User: What chemical problem does an antibody Fv face on this carrier domain-containing protein from Hyphomicrobiales?

Target: MGRNDEQVKIRGFRIEPGEIAARLLEHPAVGDAVVVAREDGRGEQRLVAYVVAPEAEESDLAGGLRAHLSARLPDYMVPSAFVRLARLPLTVNGKVDRNALAAPDDEAYAHRAYAPPQGEIETALATIWAELLGVERIGRHDNFFELGGHSLLAVQLMSRLWQAQGVELPLMTVFAKPILAALAHEISITLLEQAFERDELQKLLSLGA

Starting design: VH: EVQLQESGPSLVKPSQTLSLTCSVTGDSSIFGVWSWIRKFPGNKLEYMGYILRSGKTGYHPSLKSRISITRDTSKNQYYLQLNSVTTEDTATYYCARNASEYWGQGTSVTVSS VL: DIVLTQSPATLSVTPGDSVSLSCRASQSVLKDLHWYQQKSHESPRLLIKYASTLVSGIPSRFSGSGSGTDFTLSINSVETEDFGMYFCQQVLQKLPTFGGGTKLEIK

Predicted structure:
């Protein structure tokens, strides 16, 4: 493909859709695939995968493909939607006709069922996210940036974590682990490391506390 | 429900050490930023410093040479020591959780000879 | 060190008046600013968190606005229980310092 069509930029990450398509082709159900950046109804760029999966019997193909890619790629490279096609539309030259690719419908998205925050840290983090993002309900599997988070809000998140929990994390932690439960796990580790220095932890373990 | 209660002397002589206790009930969390704040007779508030449950502290720069905040996690208490007090340290002292609704009732401390 | 300057120092009003209290920061605190009320012989009471979020149980006549360096607490139709001290607090830094306060008193 052309040099300038081989890369897209989403939320500050440089992404190669061809690598994503290559990982999709490794899935047994996928016979062909193309990945594009596409504006959603709000003007945000999102990755959409169009797949040919004629033998797939899964009722949630999008969920299966997302799980497959999540095990193999960084989170920011995983498409938001998966559109199943009988065949990729082609131009007269045999190349994929990107103008013939339809916008994703609701079934193309992997549905994330709401799961409430678990434990004190996830609950505290969800409260902060709800306030910062203007969202009424935050689930443990929600992604900070998919809910409208950005770098300024990430700075505010770090400040609020300090005031609420006494936690000091690198700003890049939220970019590396944007899922609420995963970020809460990093917070838990940080708090335990702050609470128990090496000698103090050894003393607590020897006392059986 | 989290409750905080300050205790300690109401009168301290100049050059002595002021020692106050904050008792916390209704909270067993290992998290949070616990603080001492004082209100002077002229109705000014000063954030004195904080302690984490880990024992890590931070102090107002003007107090850094005389202040010590400590804790006892087994009693769920934390303590303020202010050394070498003067009459300018006369104030109502509060313990609180940072940036929250959880404040103690305050304890009035007068420094006079 | 972020300095918060509150103005006016004293504001004398009649019940039913609407008032605005100013807090100005020496450098940007984003939206990380709280407002407290303190009446005589009481602990400070959190009214507004993060510039504009009304705390549960606080009357809707209180509101907050602003970001960066300039913040306002508004009281629509002051009631007699509203007289007392009002403090802003920046909560951006680890040491969340206070402004000098505004006294709201009956005219």
């Amino acid at each position: 493909m052309g040099r300038n069509d081989e890369q897209v930029k989403i939320r500050g990450f440089r992404i190669e859709p061809g690598e994503i398509a290559a990982r999709l082709l490794e899935h047994p159900a996928v016979g062909d695939a193309v990945v594009v950046a596409r504006e959603d109804g709000r003007g945000e760029q999102r990755l959409v995968a169009y797949v040919v999966a004629p033998e797939a019997e899964e009722s949630d193909l999008a969920g299966g493909l997302r799980a497959h890619l999540s095990a193999r790629l960084p989170d920011y490279m995983v498409p938001s939607a998966f559109v199943r096609l009988a065949r990729l539309p082609l131009t007269v030259n045999g190349k994929v006709d990107r103008n013939a690719l339809a916008a994703p419908d609701d079934e193309a998205y992997a549905h994330r069922a709401y799961a409430p925050p678990q434990g004190e840290i996830e609950t505290a983090l969800a409260t902060i996210w709800a306030e910062l993002l203007g969202v009424e309900r935050i689930g443990r599997h929600d992604n900070f940036f998919e809910l409208g988070g950005h770098s300024l809000l990430a700075v505010q998140l770090m400040s609020r974590l300090w005031q609420a929990q006494g936690v000091e994390l690198p700003l890049m932690t939220v970019f590396a682990k944007p899922i609420l439960a995963a970020l809460a796990h990093e917070i838990s580790i940080t708090l335990l490391e702050q609470a128990f220095e090496r000698d103090e932890l050894q003393k607590l373990l020897s006392l059986g506390a | 429900e989290v409750q905080l209660q300050e205790s300690g002397p109401s009168l301290v002589k100049p050059s002595q050490t002021l020692s106050l206790t904050c008792s916390v009930t209704g909270d067993s969390s290992i998290f949070g930023v616990w603080s001492w704040i004082r209100k002077f007779p002229g109705n000014k508030l000063e954030y004195m410093g904080y302690i984490l449950r880990s024992g890590k502290t931070g102090y107002h720069p003007s107090l850094k040479s005389r202040i010590s905040i400590t804790r006892d996690t087994s009693k769920n208490q934390y303590y303020l020591q202010l050394n070498s007090v003067t009459t300018e340290d006369t104030a109502t002292y509060y313990c609180a959780r940072n940036a929250s609704e959880y404040w103690g009732q305050g304890t009035s401390v007068t420094v006079s000879s | 060190d972020i300095v918060l300057t509150q103005s006016p120092a004293t504001l004398s009003v009649t019940p039913g008046d609407s008032v605005s209290l100013s807090c100005r920061a020496s450098q940007s605190v984003l939206k990380d600013l709280h407002w407290y009320q303190q009446k005589s012989h009481e602990s400070p009471r959190l009214l507004i968190k993060y510039a504009s979020t009304l705390v549960s149980g606080i009357p809707s006549r209180f509101s907050g606005s602003g970001s960066g360096t300039d913040f306002t607490l508004s009281i629509n139709s002051v009631e007699t229980e509203d007289f007392g001290m009002y403090f802003c607090q920046q909560v951006l830094q680890k040491l969340p310092t206070f402004g000098g306060g505004t006294k709201l008193e009956i005219k």

Model: It must fit a largely helical surface where greasy side chains sit among glutamines and charges, covering the former without stranding the latter. The structures and binding effects described here are all computed, not measured.

At the start, heavy-chain Y50 and L52 lie against target W162, heavy-chain K56 and light-chain K94 pair with target E168, and several residues hydrogen-bond to target Q163. Numbering runs sequentially along each chain. Each variant is built on, and compared with, the best design so far, the template.

User: Tell me what heavy-chain R97L + A99P with light-chain L92P does to affinity.

Model: It leaves predicted affinity about the same, so the template stays. Heavy-chain L97 loses arginine's hydrogen bond to the target A164 backbone, and light-chain P92 loses a backbone bond to target S159. Heavy-chain P99 packs against target Q163, which also finds new hydrogen-bond partners, perhaps offsetting the losses.

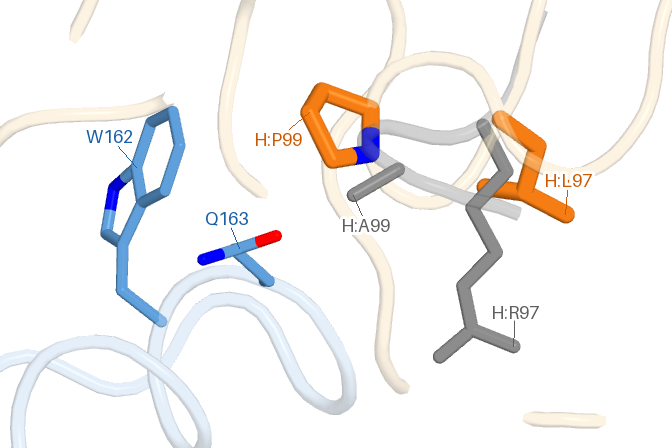
Heavy-chain A99P + R97L near target W162 and Q163, with the old binder laid onto the new pose, old side chains gray, new ones orange and target residues blue. Dashes in these pictures mark polar contacts in a single prediction; the text follows the consensus of the predictions, so the two can differ.

User: Is heavy-chain R97E with light-chain V91I worse at binding than the template?

Model: Yes, it is predicted to be far worse. Heavy-chain R97 bonded to the target A164 backbone, while light-chain V91 engaged target S159 and Q163. No reliable pose emerges, so blaming either the charge reversal or the added bulk is guesswork.

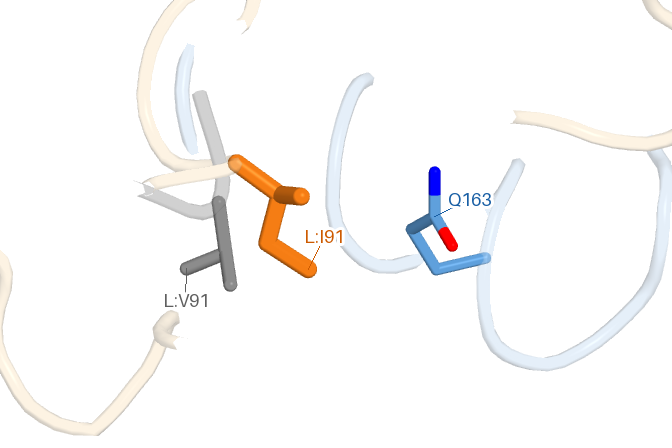
Light-chain V91I beside target Q163.

User: Does light-chain Y50Q + P96K leave binding unchanged?

Model: No, predicted binding goes down. Light-chain Q50 keeps tyrosine's packing on target R160 and adds a hydrogen bond to target Q163, while light-chain K96 only grazes target W162. Light-chain V91 and Q93 lose backbone bonds to the target, possibly because removing proline loosens their CDR-L3 loop.

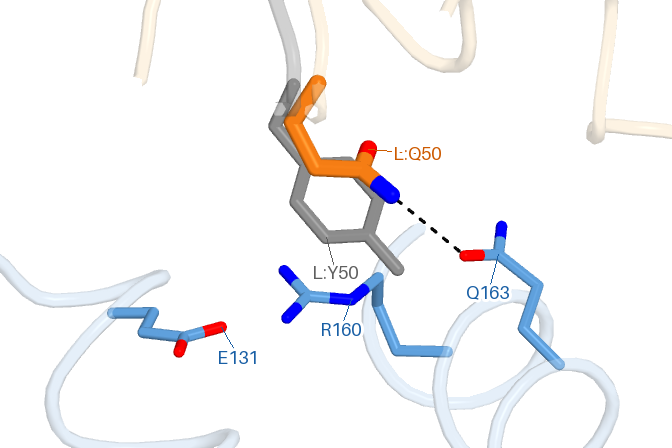
Light-chain Y50Q with target E131, R160 and Q163.

User: True or false: heavy-chain G32Y + K56R + N98T strengthens binding.

Model: False; modelled binding gets weaker. Heavy-chain R56 preserves the salt bridge to target E168. However, heavy-chain Y32 gives up glycine's backbone bond with target Q165, and heavy-chain T98 loses asparagine's bond to target Q163. Neither new side chain packs appreciably in return.

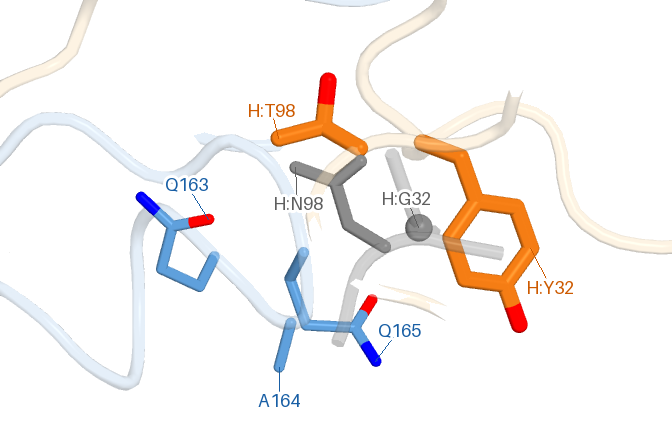
Heavy-chain G32Y + N98T near target Q163, A164 and Q165.

User: Can heavy-chain N98V with light-chain L30I + D32F out-bind the template?

Model: No, it falls far short in the prediction, with no trustworthy pose. Light-chain L30 packed on target L152, while heavy-chain N98 and light-chain D32 hydrogen-bonded to target Q163 and S159, respectively. Valine and phenylalanine side chains cannot make those bonds, though the cause remains uncertain.

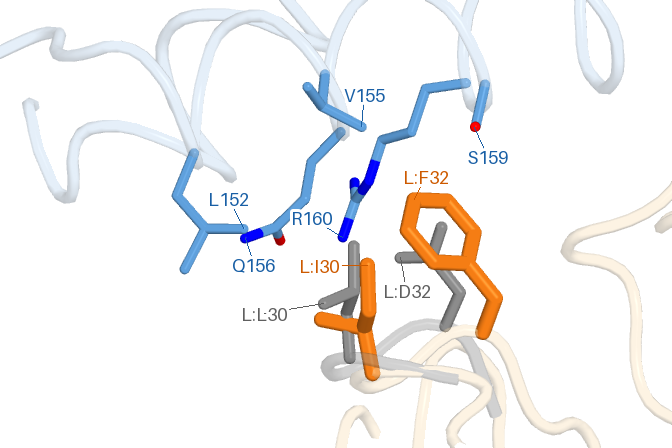
Light-chain D32F + L30I with target L152, V155, Q156, S159 and R160.

User: What does heavy-chain L52Y + S54G do to affinity?

Model: It raises predicted affinity, and this variant becomes the template. Where leucine packed on target W162, heavy-chain Y52 hydrogen-bonds to target W162, E168 and the G166 backbone, and packs on target Q194. Heavy-chain G54 replaces serine's contacts with backbone-to-backbone bonds to target Q194 and A195, plausibly because glycine allows a close approach.

The pose also shifts. Heavy-chain F31 leaves target E120 and I121 for L192, and heavy-chain I30 settles onto target A195 and F196.

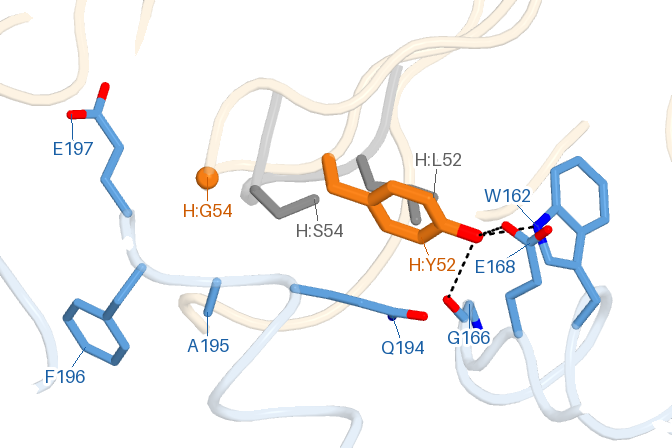
Heavy-chain L52Y + S54G with target W162, G166, E168 and Q194 through E197, the old binder laid onto the new pose.

User: Is heavy-chain Y50I + G54K a worse binder than this template?

Model: Yes, it is computed to be worse. Heavy-chain I50 still packs on target W162. Heavy-chain K54 reaches target E193 and F196 but loses the backbone bond with target A195, and heavy-chain Y52 loses its bonds to target W162 and G166. The long lysine may disturb the close fit, though the smaller isoleucine could also contribute.

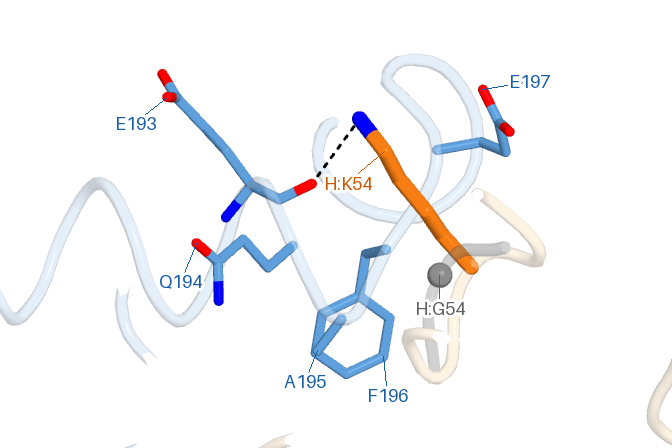
Heavy-chain G54K beside target E193 through E197.

User: Does heavy-chain I30A + G32P leave binding as it is?

Model: No, predicted binding drops sharply. Heavy-chain A30 loses isoleucine's hold on target A195 and F196. Heavy-chain P32 makes no lasting contact where glycine brushed target Q165 and G166, and neighboring V33 comes off target W162. Lost hydrophobic cover and a constrained CDR-H1 backbone are both plausible causes.

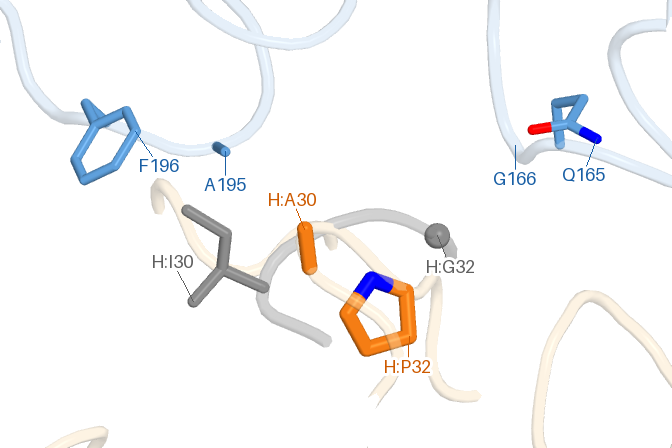
Heavy-chain I30A + G32P with target Q165, G166, A195 and F196.

User: True or false: heavy-chain A99N with light-chain D32L + Y50Q strengthens binding.

Model: True, predicted binding improves, and all three mutations enter the template. Light-chain L32 trades a hydrogen bond to target Q156 and a salt bridge with target R160 for packing on target Q156 and S159. Light-chain Q50 keeps its hold on target R160 and bonds to target Q163, as does light-chain H34. Heavy-chain N99 touches target W162 less than alanine did.

Light-chain Y50Q also appeared in a weaker variant, so its companions or the shifted pose probably matter.

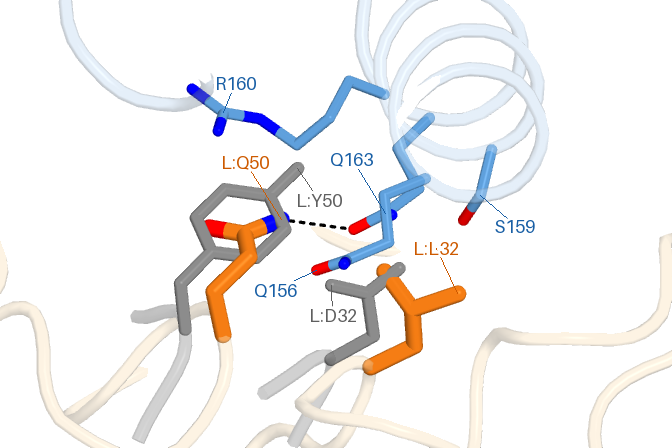
Light-chain D32L + Y50Q with target Q156, S159, R160 and Q163.

User: Can heavy-chain I30L + F31I out-bind the template?

Model: No, it is predicted to fall far short. Heavy-chain L30 keeps target F196 but loses A195. Heavy-chain I31 reaches only target L191, whereas phenylalanine also covered L192 and A195. Both replacements are hydrophobic, which suggests that this patch demands shape and reach as well.

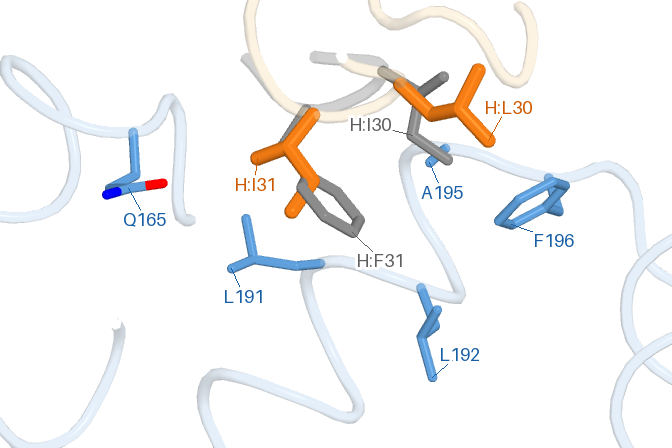
Heavy-chain F31I + I30L with target Q165, L191, L192, A195 and F196.

User: Tell me how heavy-chain Y52A + N98T affects affinity.

Model: It lowers predicted affinity greatly. Heavy-chain A52 packs on target W162 but loses tyrosine's contacts with target G166, E168 and Q194. Heavy-chain T98 drops asparagine's bond to the target A164 backbone. The pose moves, taking heavy-chain I30 off target A195 and F196, so the ring may have been bracing that arrangement.

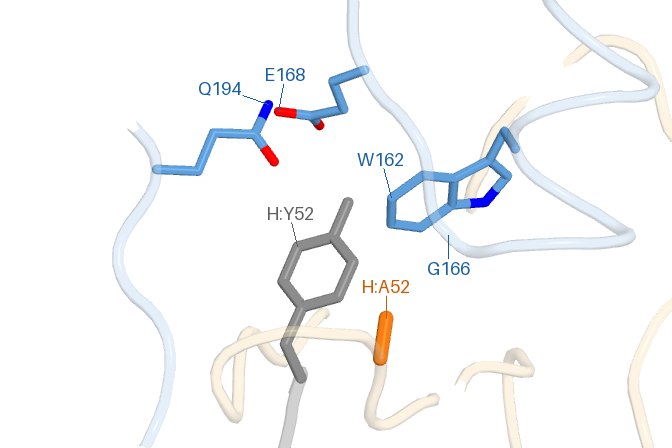
Heavy-chain Y52A with target W162, G166, E168 and Q194.

User: Is heavy-chain Y52N + G54A worse than the template?

Model: Yes, far worse in the model. Of tyrosine's contacts, heavy-chain N52 retains just the bond to the target G166 backbone. Heavy-chain A54 packs on target Q194 and A195 without glycine's backbone bonds. Heavy-chain F31 slides back toward target E120 and I121, and heavy-chain I30 releases target A195 and F196, echoing the starting pose.

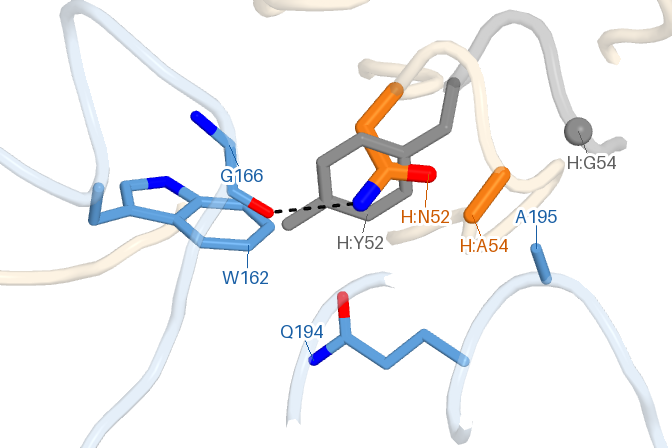
Heavy-chain Y52N + G54A with target W162, G166, Q194 and A195, the old binder laid onto the new pose.

User: Does heavy-chain Y52N + N98D leave binding unchanged?

Model: No, computed binding goes down steeply, and there is no dependable pose to interpret. Heavy-chain Y52 spanned target G166, E168 and Q194, and heavy-chain N98 bonded to the target A164 backbone. Asparagine lacks the ring's reach, and aspartate cannot donate a side-chain hydrogen bond, so either may contribute.

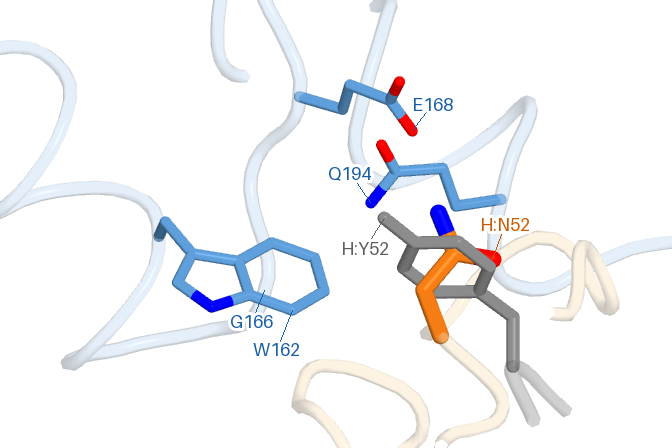
Heavy-chain Y52N with target W162, G166, E168 and Q194, the variant laid onto the earlier design's pose.

User: True or false: heavy-chain I30R + Y50F with light-chain Q50R strengthens binding.

Model: False; predicted binding gets much weaker. Light-chain R50 loses glutamine's bond to target Q163 and puts a positive charge beside target R160, which probably repels it. Heavy-chain R30 keeps target F196 but loses A195, while heavy-chain F50 packs on target W162 as tyrosine did.

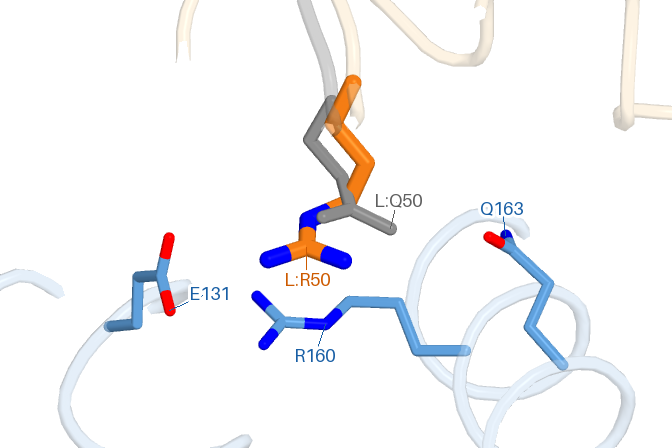
Light-chain Q50R with target E131, R160 and Q163.

User: Can heavy-chain Y52F + S100T with light-chain L30F out-bind the template?

Model: Yes, it is predicted to, and it becomes the template. Heavy-chain F52 gives up the hydrogen bonds to target G166 and E168 and packs on target W162 and Q194, suggesting that the ring matters more than the hydroxyl. Light-chain F30 packs on target Q156, as leucine did, and heavy-chain position 100 still makes no stable contact. Heavy-chain N99 gains a bond to the target W162 backbone. No single mutation can take the credit.

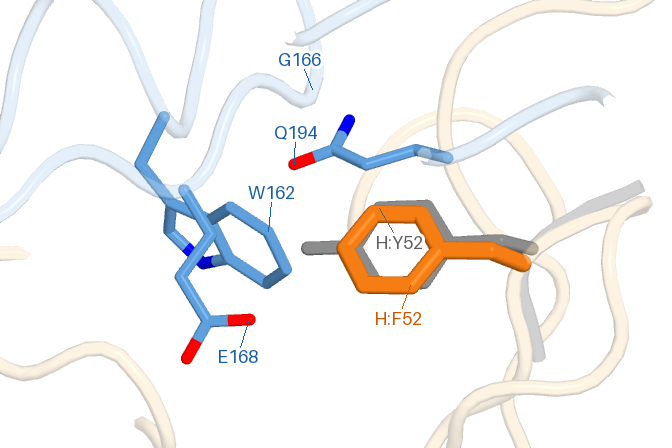
Heavy-chain Y52F with target W162, G166, E168 and Q194.

User: What does heavy-chain Y50W with light-chain L92N do to affinity?

Model: It lowers predicted affinity. Heavy-chain W50 still packs on target W162, and light-chain N92 keeps the backbone bond to target S159. Light-chain L32 loses target Q156, but packing is gained elsewhere, so the contacts do not clearly explain the decline.

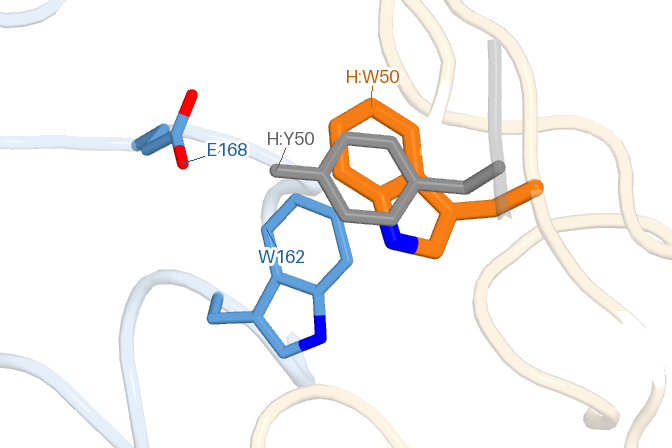
Heavy-chain Y50W with target W162 and E168.

User: Which design is best overall?

Model: The one carrying heavy-chain L52F + S54G + A99N + S100T and light-chain L30F + D32L + Y50Q. It has a confidently modelled interface and is predicted to bind far better than the start.

Final design: VH: EVQLQESGPSLVKPSQTLSLTCSVTGDSSIFGVWSWIRKFPGNKLEYMGYIFRGGKTGYHPSLKSRISITRDTSKNQYYLQLNSVTTEDTATYYCARNNTEYWGQGTSVTVSS VL: DIVLTQSPATLSVTPGDSVSLSCRASQSVFKLLHWYQQKSHESPRLLIKQASTLVSGIPSRFSGSGSGTDFTLSINSVETEDFGMYFCQQVLQKLPTFGGGTKLEIK

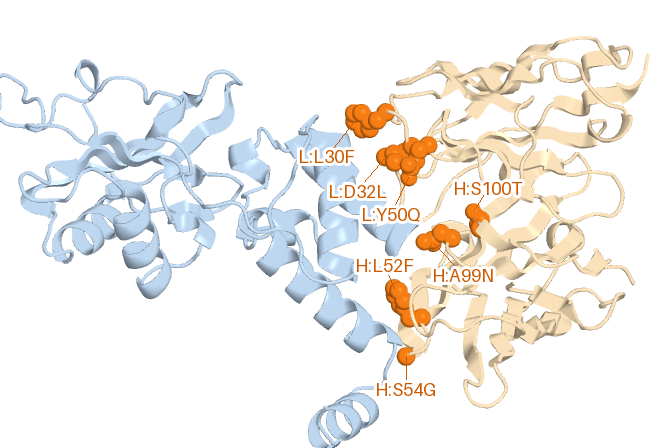
The whole final complex, with the target pale blue, the binder pale orange and side chains that differ from the start as orange spheres.

User: So what does this target want from a binder?

Model: The predictions favor hydrophobic cover bordered by matched charges, although mutations always came in groups, so individual preferences are inferences. Target W162 is surrounded by heavy-chain V33, Y50, N99 and an aromatic ring at 52. The patch of target L191, L192, A195 and F196 suits heavy-chain I30 and F31, while glycine at heavy-chain 54 lets the backbones meet.

Heavy-chain K56 and light-chain K94 pair with target E168, and heavy-chain R53 and R71 with target E200 and E197, respectively. Along the target helix from Q156 to Q163, the favored partners are uncharged: light-chain F30, L32, Q50 and V91.

The predictions argue against small residues at heavy-chain 52, reshaping heavy-chain 30 through 32, replacing heavy-chain Y50, N98 or G54, and placing positive charge beside target R160.